# Fitting an antibody to a lysine-rich face of a plasmid stabilization protein

A surface rich in lysines poses an awkward chemical problem: each side chain ends in a positive charge that prefers water, yet carries it on a greasy, flexible stalk. This site, on a plasmid stabilization protein from Campylobacterales, mixes such lysines with hydrophobic residues across helices and an N-terminal strand.

The target sequence is: MKIVYEEHFVKSLKNILSYIALDKKSAAKTFKSKLITHIGQIPNNPKMYKKSFYSNDETYRDMAFQGYTVTYKIEQTEIKILEIFKWQDK

The starting antibody Fv is: VH: EVQLVQSGAEVKKPGASVKVSCKASGYTLTSYVIHWVRQAPGQGLEWIGGINPLFGETKYRQKFQGRVTMTADTSTSTVYMELSSLRSEDTAVYYCARDRPLSYSSDYYDAFDVWGQGTLVTVSS VL: DVQVTQSPSSLSASVGDRVTITCRSSQSLDEYSIYDGLSWYLHKPGKAPQLLIYEIDDRASGVPDRFSGSGSGTDFTLTISSLQPEDFATYYCMQVRRLLATFGQGTKVEIK

Predicted starting complex, target first:
């Protein structure tokens, strides 16, 4: 299954990375690298993370990562990465 | 050792086609995007396009759209670039190169970390 | 279309010199977007290009620490802190955005 990054996720990640980089640019690069690696495991087992707390549709899933939640949708041939946010912000 | 090994030099007439091969070894071909880059005599590097061999998806620089075809053969760990309707300005060294991001995410490119040795294609009347 | 211009087109230098090469893009690079990247390559005649720097300022594996990258927005720099005999080559920057890659025209570094 192919990973597809939705534009809202890309914008949210960019804001998070720019925030982290205010303290340390290397931490932002490490955060991005580790996040992309974790997302990369989803096609191996698309249902490995719990059903989304923020949706009634069971094809929506929430991955916890370093205090953030990544919401994705399981589709026929794709895994759509929809959003990233902090738990306090939802 | 991770390597990309390309086919030998070619001499072609204008209007012909050329098909250059790029064989991957030391890693799984389908794990990374493969790009093609050329350098004409006295010129800089020029990106032609790329292929994601996991999904068979291709992206071409607009100037080559309609003349270039990239394919992959996973059973032989080889990608191919075919350039048709050759002109003298297509005389160049053609390189294949591996992209850093893993193929399961085909939405972006990064940088080319492994390169083939190059294939000289000469187009002469 | 993105245009990527390097400066200078060529330079002459001696072993031990500090060398700087600039790369300027017609489109601003969004450093925190996964779709944007800037990398640097070394190319010698008869040899394959070699990746030096990726993601603006990260050195590729095996690249000596005399090579460094910097910059943001539209302006990027490759610095060689102390030029070595093996560093005489042509250098290229490359900007990526989504599924397109664009090389600069190259900077030839020659022995003085």
């Amino acid at each position: 299954m192919k990973i597809v990054y939705e534009e809202h996720f890309v914008k949210s990640l960019k804001n998070i990375l720019s925030y982290i980089a205010l303290d340390k640019k290397s931490a932002a690069k490490t955060f991005k690298s580790k996040l992309i690696t974790h997302i990369g495991q989803i096609p191996n087992n698309p249902k490995m993370y719990k059903k989304s707390f923020y949706s009634n549709d069971e094809t929506y899933r929430d991955m916890a990562f370093q205090g953030y939640t990544v919401t994705y949708k399981i589709e026929q041939t794709e895994i759509k990465i929809l959003e990233i946010f902090k738990w306090q912000d939802k | 050792e991770v390597q990309l090994v390309q086919s030998g030099a070619e001499v072609k007439k204008p209007g012909a086609s050329v098909k250059v091969s790029c064989k991957a070894s030391g890693y799984t071909l389908t794990s990374y995007v493969i790009h093609w880059v050329r350098q004409a005599p006295g010129q800089g590097l020029e990106w032609i396009g790329g292929i994601n061999p996991l999904f068979g998806e291709t992206k071409y620089r607009q100037k080559f759209q309609g003349r270039v075809t990239m394919t992959a053969d996973t059973s032989t760990s080889t990608v191919y670039m075919e350039l048709s309707s050759l002109r003298s300005e297509d005389t160049a060294v053609y390189y294949c190169a591996r992209d850093r991001p893993l193929s399961y995410s085909s939405d972006y490119y990064d940088a080319f970390d492994v390169w083939g040795q190059g294939t000289l294609v000469t187009v002469s009347s | 279309d993105v245009q990527v211009t390097q400066s200078p087109s060529s330079l002459s230098a001696s072993v031990g010199d500090r060398v700087t090469i600039t790369c300027r893009s017609s489109q601003s690079l969004d450093e925190y977007s996964i779709y944007d990247g800037l990398s640097w390559y070394l190319h010698k005649p008869g040899k394959a290009p070699q990746l030096l720097i990726y993601e603006i300022d990260d050195r590729a594996s095996g690249v000596p620490d005399r090579f460094s990258g910097s910059g943001s927005g539209t302006d990027f720099t490759l610095t060689i802190s102390s030029l070595q005999p093996e560093d005489f080559a042509t250098y290229y920057c490359m900007q990526v955005r989504r599924l397109l890659a664009t090389f600069g025209q190259g900077t030839k570094v020659e022995i003085k």

All structures and effects here come from structure prediction, not measurement, and real binding may differ. Numbering is sequential along each chain. Antibody residues are labelled heavy-chain or light-chain, and all others are the target's. Each mutant is made from, and compared with, the best design so far, the incumbent.

## Mutant 1

The edits are F to Y at heavy-chain position 55, which rests against M1 and K2, and S to D at light-chain position 33, which grazes V10. Predicted affinity rises, and both are kept. The tyrosine adds a hydrogen bond to the M1 backbone, while the aspartate brings negative charge up against K14. This pair alone cannot say which matters.

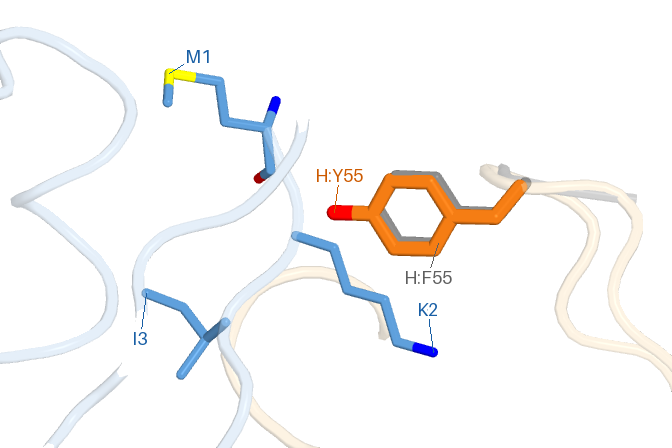
F to Y at heavy-chain position 55 beside M1, K2 and I3, with the old side chain gray, the new one orange and target residues blue. These views use one predicted model apiece and draw its polar contacts as dashes; the text follows the consensus of the predictions, so the two can differ.

## Mutant 2

Y to W at light-chain position 32 enlarges a ring lying against K14, L17, S18 and A21. This is predicted to strengthen binding and joins the incumbent. Tryptophan keeps those contacts and also reaches K25, A28 and K29, probably because its broader face covers more lysine stalks and nonpolar helix surface.

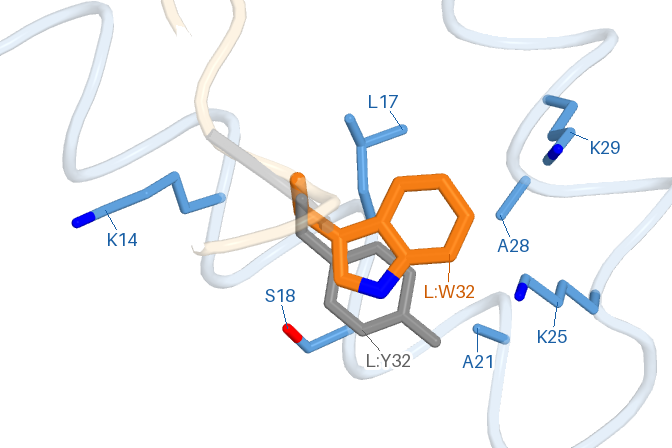
Y to W at light-chain position 32, with K14, L17, A21, K25, A28 and K29.

## Mutant 3

Y to L at heavy-chain position 104 comes with D to S at light-chain position 33. The tyrosine touches G40 and makes a backbone-to-backbone hydrogen bond with I3; the aspartate now only brushes V10 and K14. Predicted affinity falls, so the incumbent stands. Serine brushes the same residues, but leucine scarcely reaches I3 and loses the hydrogen bond. The ring may help hold its loop against the strand.

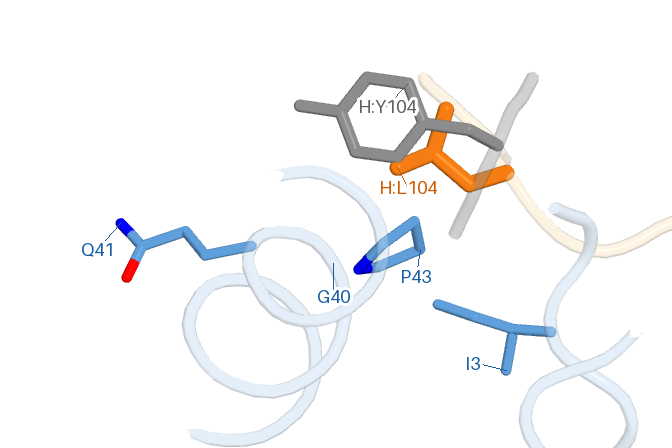
Y to L at heavy-chain position 104, near I3, G40, Q41 and P43.

## Mutant 4

S to I at heavy-chain position 105 alters a residue whose backbone hydrogen-bonds to Y5. Alongside it, E to W at light-chain position 31 replaces a salt-bridge partner of K25, and W to D at light-chain position 32 replaces the ring on the helical face. The set is computed to be strongly unfavorable and is dropped. No reliable pose emerges, so blaming the lost ring or salt bridge is conjecture.

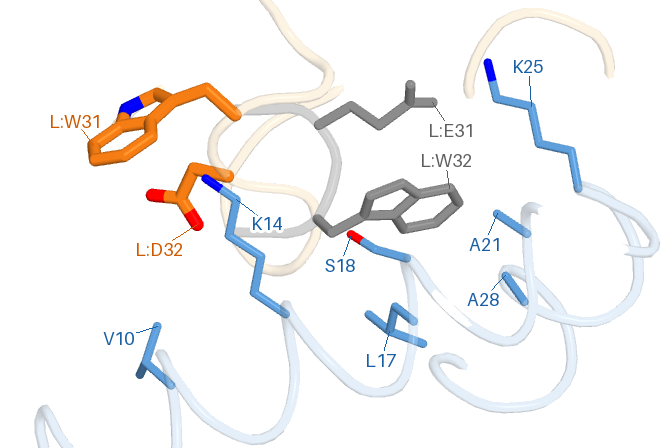
E to W at light-chain position 31 and W to D at 32, with K14, L17, A21 and K25.

## Mutant 5

Y to F at heavy-chain position 55 removes the hydroxyl that bonds to the M1 backbone. Predicted affinity is essentially unchanged, and the incumbent keeps tyrosine. Phenylalanine still lies against M1 and K2, so the hydrogen bond looks dispensable. That points to light-chain D33 as the likelier source of the gain in mutant 1.

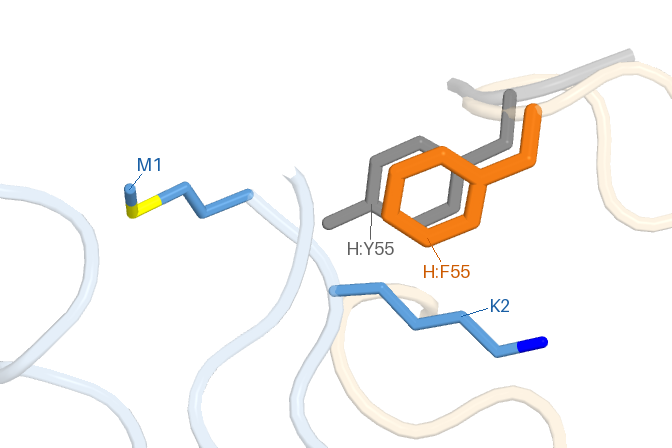
Y to F at heavy-chain position 55, beside M1 and K2.

## Mutant 6

Three light-chain edits arrive together: W to Q at position 32, on the helical face; I to L at position 34, against Y5 and V10; and D to W at position 57, salt-bridged to K25 and K29. Predicted affinity decreases sharply, and none is kept. The complex cannot be modelled with confidence, though giving up both aromatic packing and charge pairing is a plausible cause.

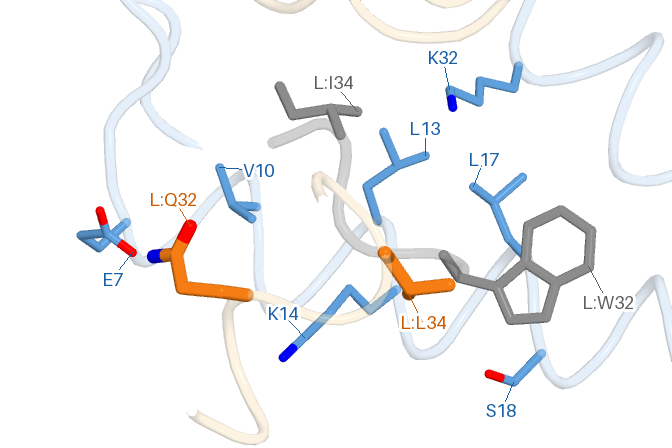
W to Q at light-chain position 32 and I to L at 34, laid onto the incumbent's pose near V10, L13, K14 and L17.

## Mutant 7

Y to P at heavy-chain position 108 replaces a ring touching Y5. It accompanies two light-chain reversions: W to Y at position 32, on the helical face, and D to S at position 33, loosely beside V10 and K14. Together they are predicted to weaken binding greatly and are discarded. Proline makes no lasting contact, and the restored tyrosine misses K25, A28 and K29. Light-chain Y35 loses its hydrogen bond to Y5 and light-chain R98 its salt bridge to E7, although light-chain E55 gains one with K32. These scattered changes suggest a shifted interface.

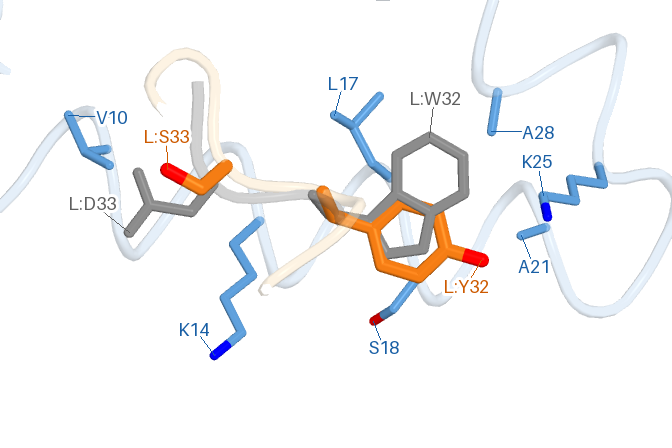
W to Y at light-chain position 32 and D to S at 33, with V10, K14, K25 and A28.

## Mutant 8

This mutant combines S to E at heavy-chain position 105, I to L at light-chain position 34 and D to E at light-chain position 57. The old residues respectively hydrogen-bond to Y5, touch Y5 and V10, and pair with K25 and K29. The combination is computed to be unfavorable and is set aside. Light-chain E57 preserves the salt bridges, but leucine trades V10 for I36, and heavy-chain E105 only skims I3. Heavy-chain Y104 also loses its bond to I3, so a loosened hold on the strand may contribute.

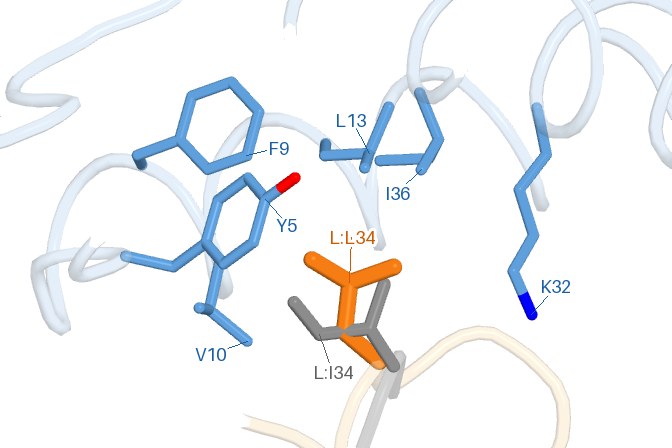
I to L at light-chain position 34, among Y5, V10, L13 and I36.

## Mutant 9

The only edit is W to S at light-chain position 32, whose ring spans from K14 to K29. Predicted affinity falls steeply, and tryptophan stays. Serine hydrogen-bonds to S18 but abandons A21, K25, A28 and K29, while bonds to the I3 and Y5 backbones vanish elsewhere. Even with a new salt bridge from light-chain D33 to K14, polar contacts apparently cannot replace the broad ring.

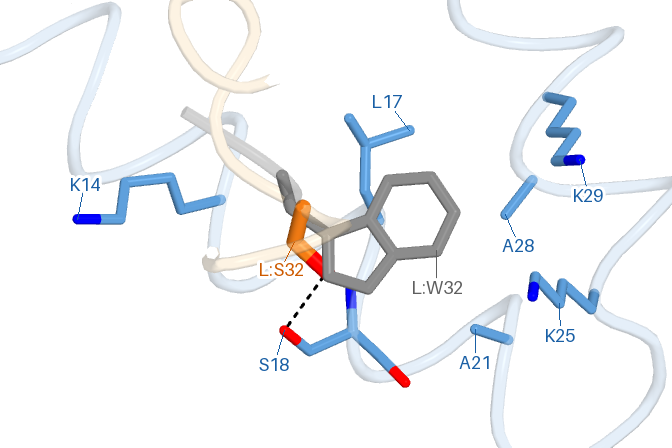
W to S at light-chain position 32, with K14, L17, S18, A21 and K29.

## Mutant 10

E to W at heavy-chain position 57 and D to E at light-chain position 58 change salt-bridge partners of K2 and K29, respectively. A large decrease in predicted affinity leaves the incumbent in place. The new glutamate still pairs with K29, whereas tryptophan touches K2 without balancing its charge. Heavy-chain Y104 again loses its bond to I3, suggesting trouble along the strand.

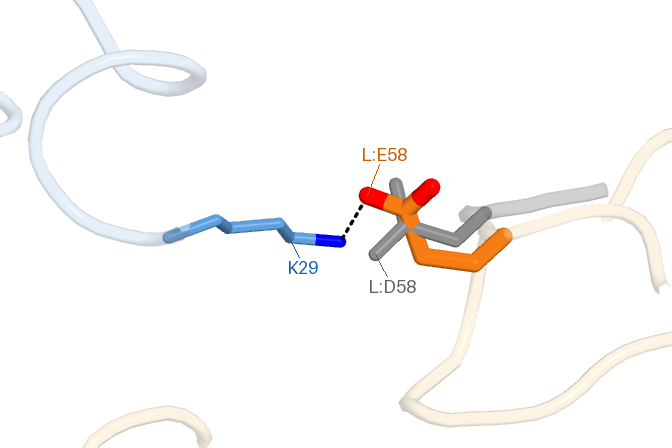
D to E at light-chain position 58, beside K29.

## Mutant 11

E to Q at heavy-chain position 57 neutralizes the partner of K2, and W to D at light-chain position 32 swaps the helix-covering ring for an acid. The pair is computed to be highly unfavorable and is not kept. There is no trustworthy pose to inspect. Given mutant 9, losing tryptophan could suffice, leaving glutamine's effect unknown.

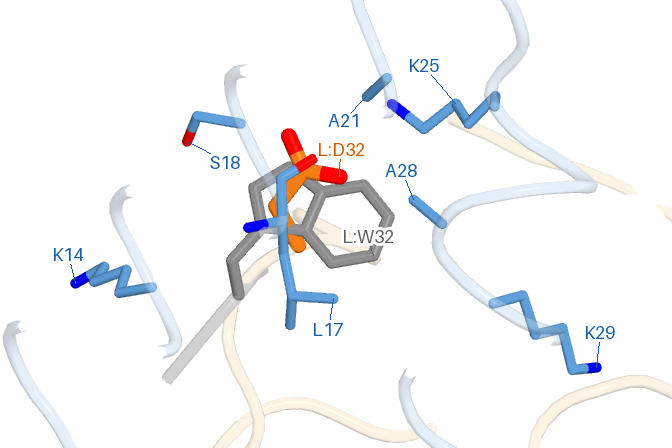
W to D at light-chain position 32, with K14, L17, A21, K25 and K29.

## Mutant 12

D to F at light-chain position 58 replaces an acid that both touches K29 and pairs with its charge. Predicted affinity decreases, and aspartate remains. The ring still lies against the lysine, so the missing salt bridge is the likely cost.

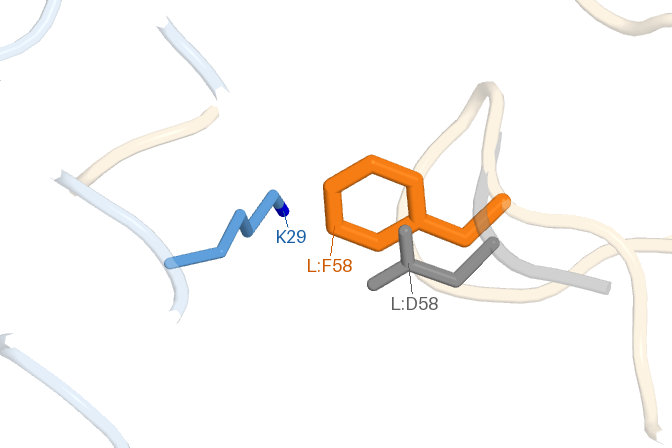
D to F at light-chain position 58, beside K29.

## Mutant 13

D to E at light-chain position 58 lengthens that same partner of K29. The edit is computed to be about neutral, and the incumbent stands. Packing and salt bridge survive, and heavy-chain Y55 picks up a bond to the K2 backbone. Charge seems to matter more than length here, which implicates the heavy-chain edit in mutant 10.

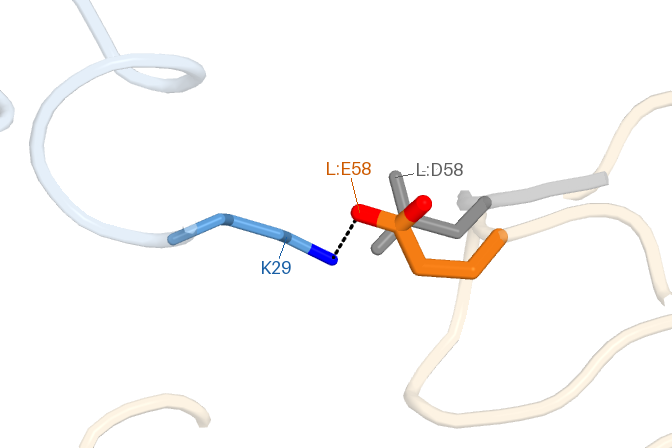
D to E at light-chain position 58, with K29.

## Mutant 14

Y to F at heavy-chain position 55, against M1 and K2, returns with S to A at heavy-chain position 103 and L to G at light-chain position 99, neither of which consistently touches the target. Predicted affinity increases, and all three enter the incumbent. Phenylalanine keeps its packing, while alanine and glycine make no stable contact. Heavy-chain Y104 now settles against I3, and heavy-chain S105 against I3 and Y5, though light-chain Y35 loses its bond to Y5. An indirect adjustment of the loops is plausible, but no single edit can be credited.

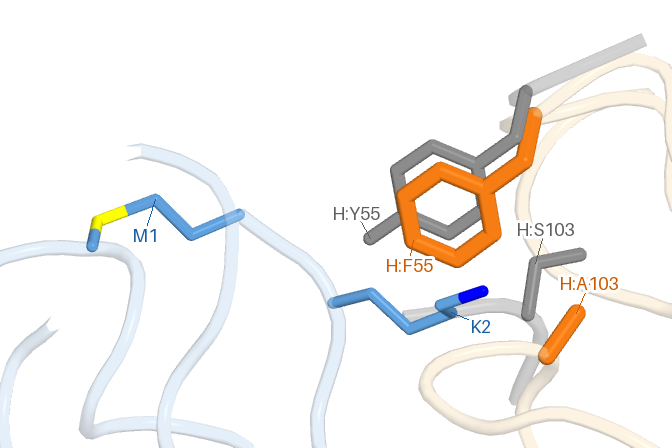
Y to F at heavy-chain position 55 and S to A at 103, with M1 and K2.

## Mutant 15

The light-chain edits are D to I at position 33, which grazes V10 and K14, and Y to F at position 35, which grazes Y5 and V10. They are predicted to weaken binding substantially, and neither is kept. Phenylalanine packs more closely on Y5 and V10, but isoleucine finds no steady partner. Heavy-chain S105 leaves I3, and light-chain R98 loses its salt bridge to E7. Removing an acid near K14 may contribute, though the local contacts hardly explain so large a loss.

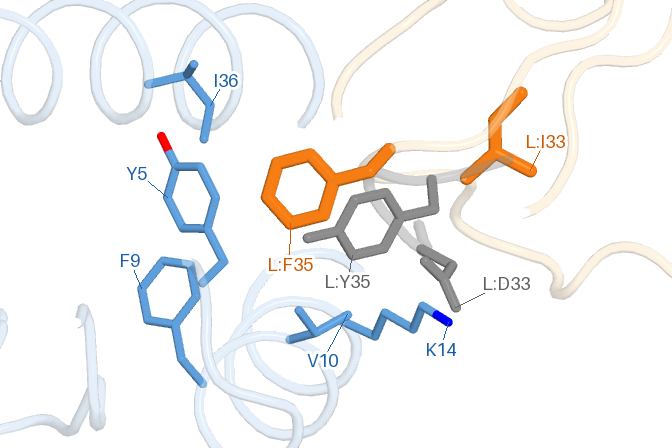
D to I at light-chain position 33 and Y to F at 35, near Y5, V10 and K14.

## The best design and what the target wants

Mutant 14 is the best overall, with a confidently modelled interface and predicted affinity far above the start. It carries light-chain W32, D33 and G99 and heavy-chain A103, with heavy-chain F55 restored.

Its sequence is: VH: EVQLVQSGAEVKKPGASVKVSCKASGYTLTSYVIHWVRQAPGQGLEWIGGINPLFGETKYRQKFQGRVTMTADTSTSTVYMELSSLRSEDTAVYYCARDRPLAYSSDYYDAFDVWGQGTLVTVSS VL: DVQVTQSPSSLSASVGDRVTITCRSSQSLDEWDIYDGLSWYLHKPGKAPQLLIYEIDDRASGVPDRFSGSGSGTDFTLTISSLQPEDFATYYCMQVRRGLATFGQGTKVEIK

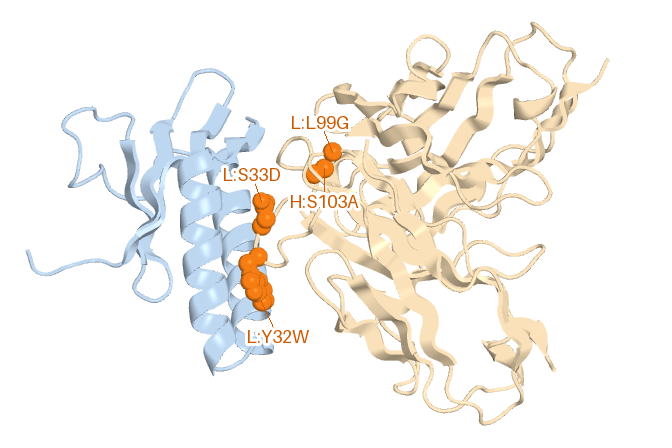
The final complex, with the target pale blue, the antibody pale orange and side chains that differ from the start as orange spheres.

The predictions most clearly favor a broad aromatic, tryptophan, at light-chain position 32. Around it they favor acids facing the lysines: light-chain D30 and probably D33 near K14, light-chain E31 and D57 at K25, light-chain D57 and D58 at K29, and light-chain E55 at K32. Only light-chain position 58 is tested alone among these, and either acid serves there.

Along the strand, the favored design has an aromatic at heavy-chain position 55, an acid at heavy-chain position 57 for K2, and heavy-chain Y104 and S105 against I3. Nearby, it retains light-chain I34 against Y5 and V10, and light-chain R98 opposite E7. The predictions argue against shrinking the tryptophan, replacing lysine-facing acids with hydrophobic side chains, or disturbing the backbone pairing with I3.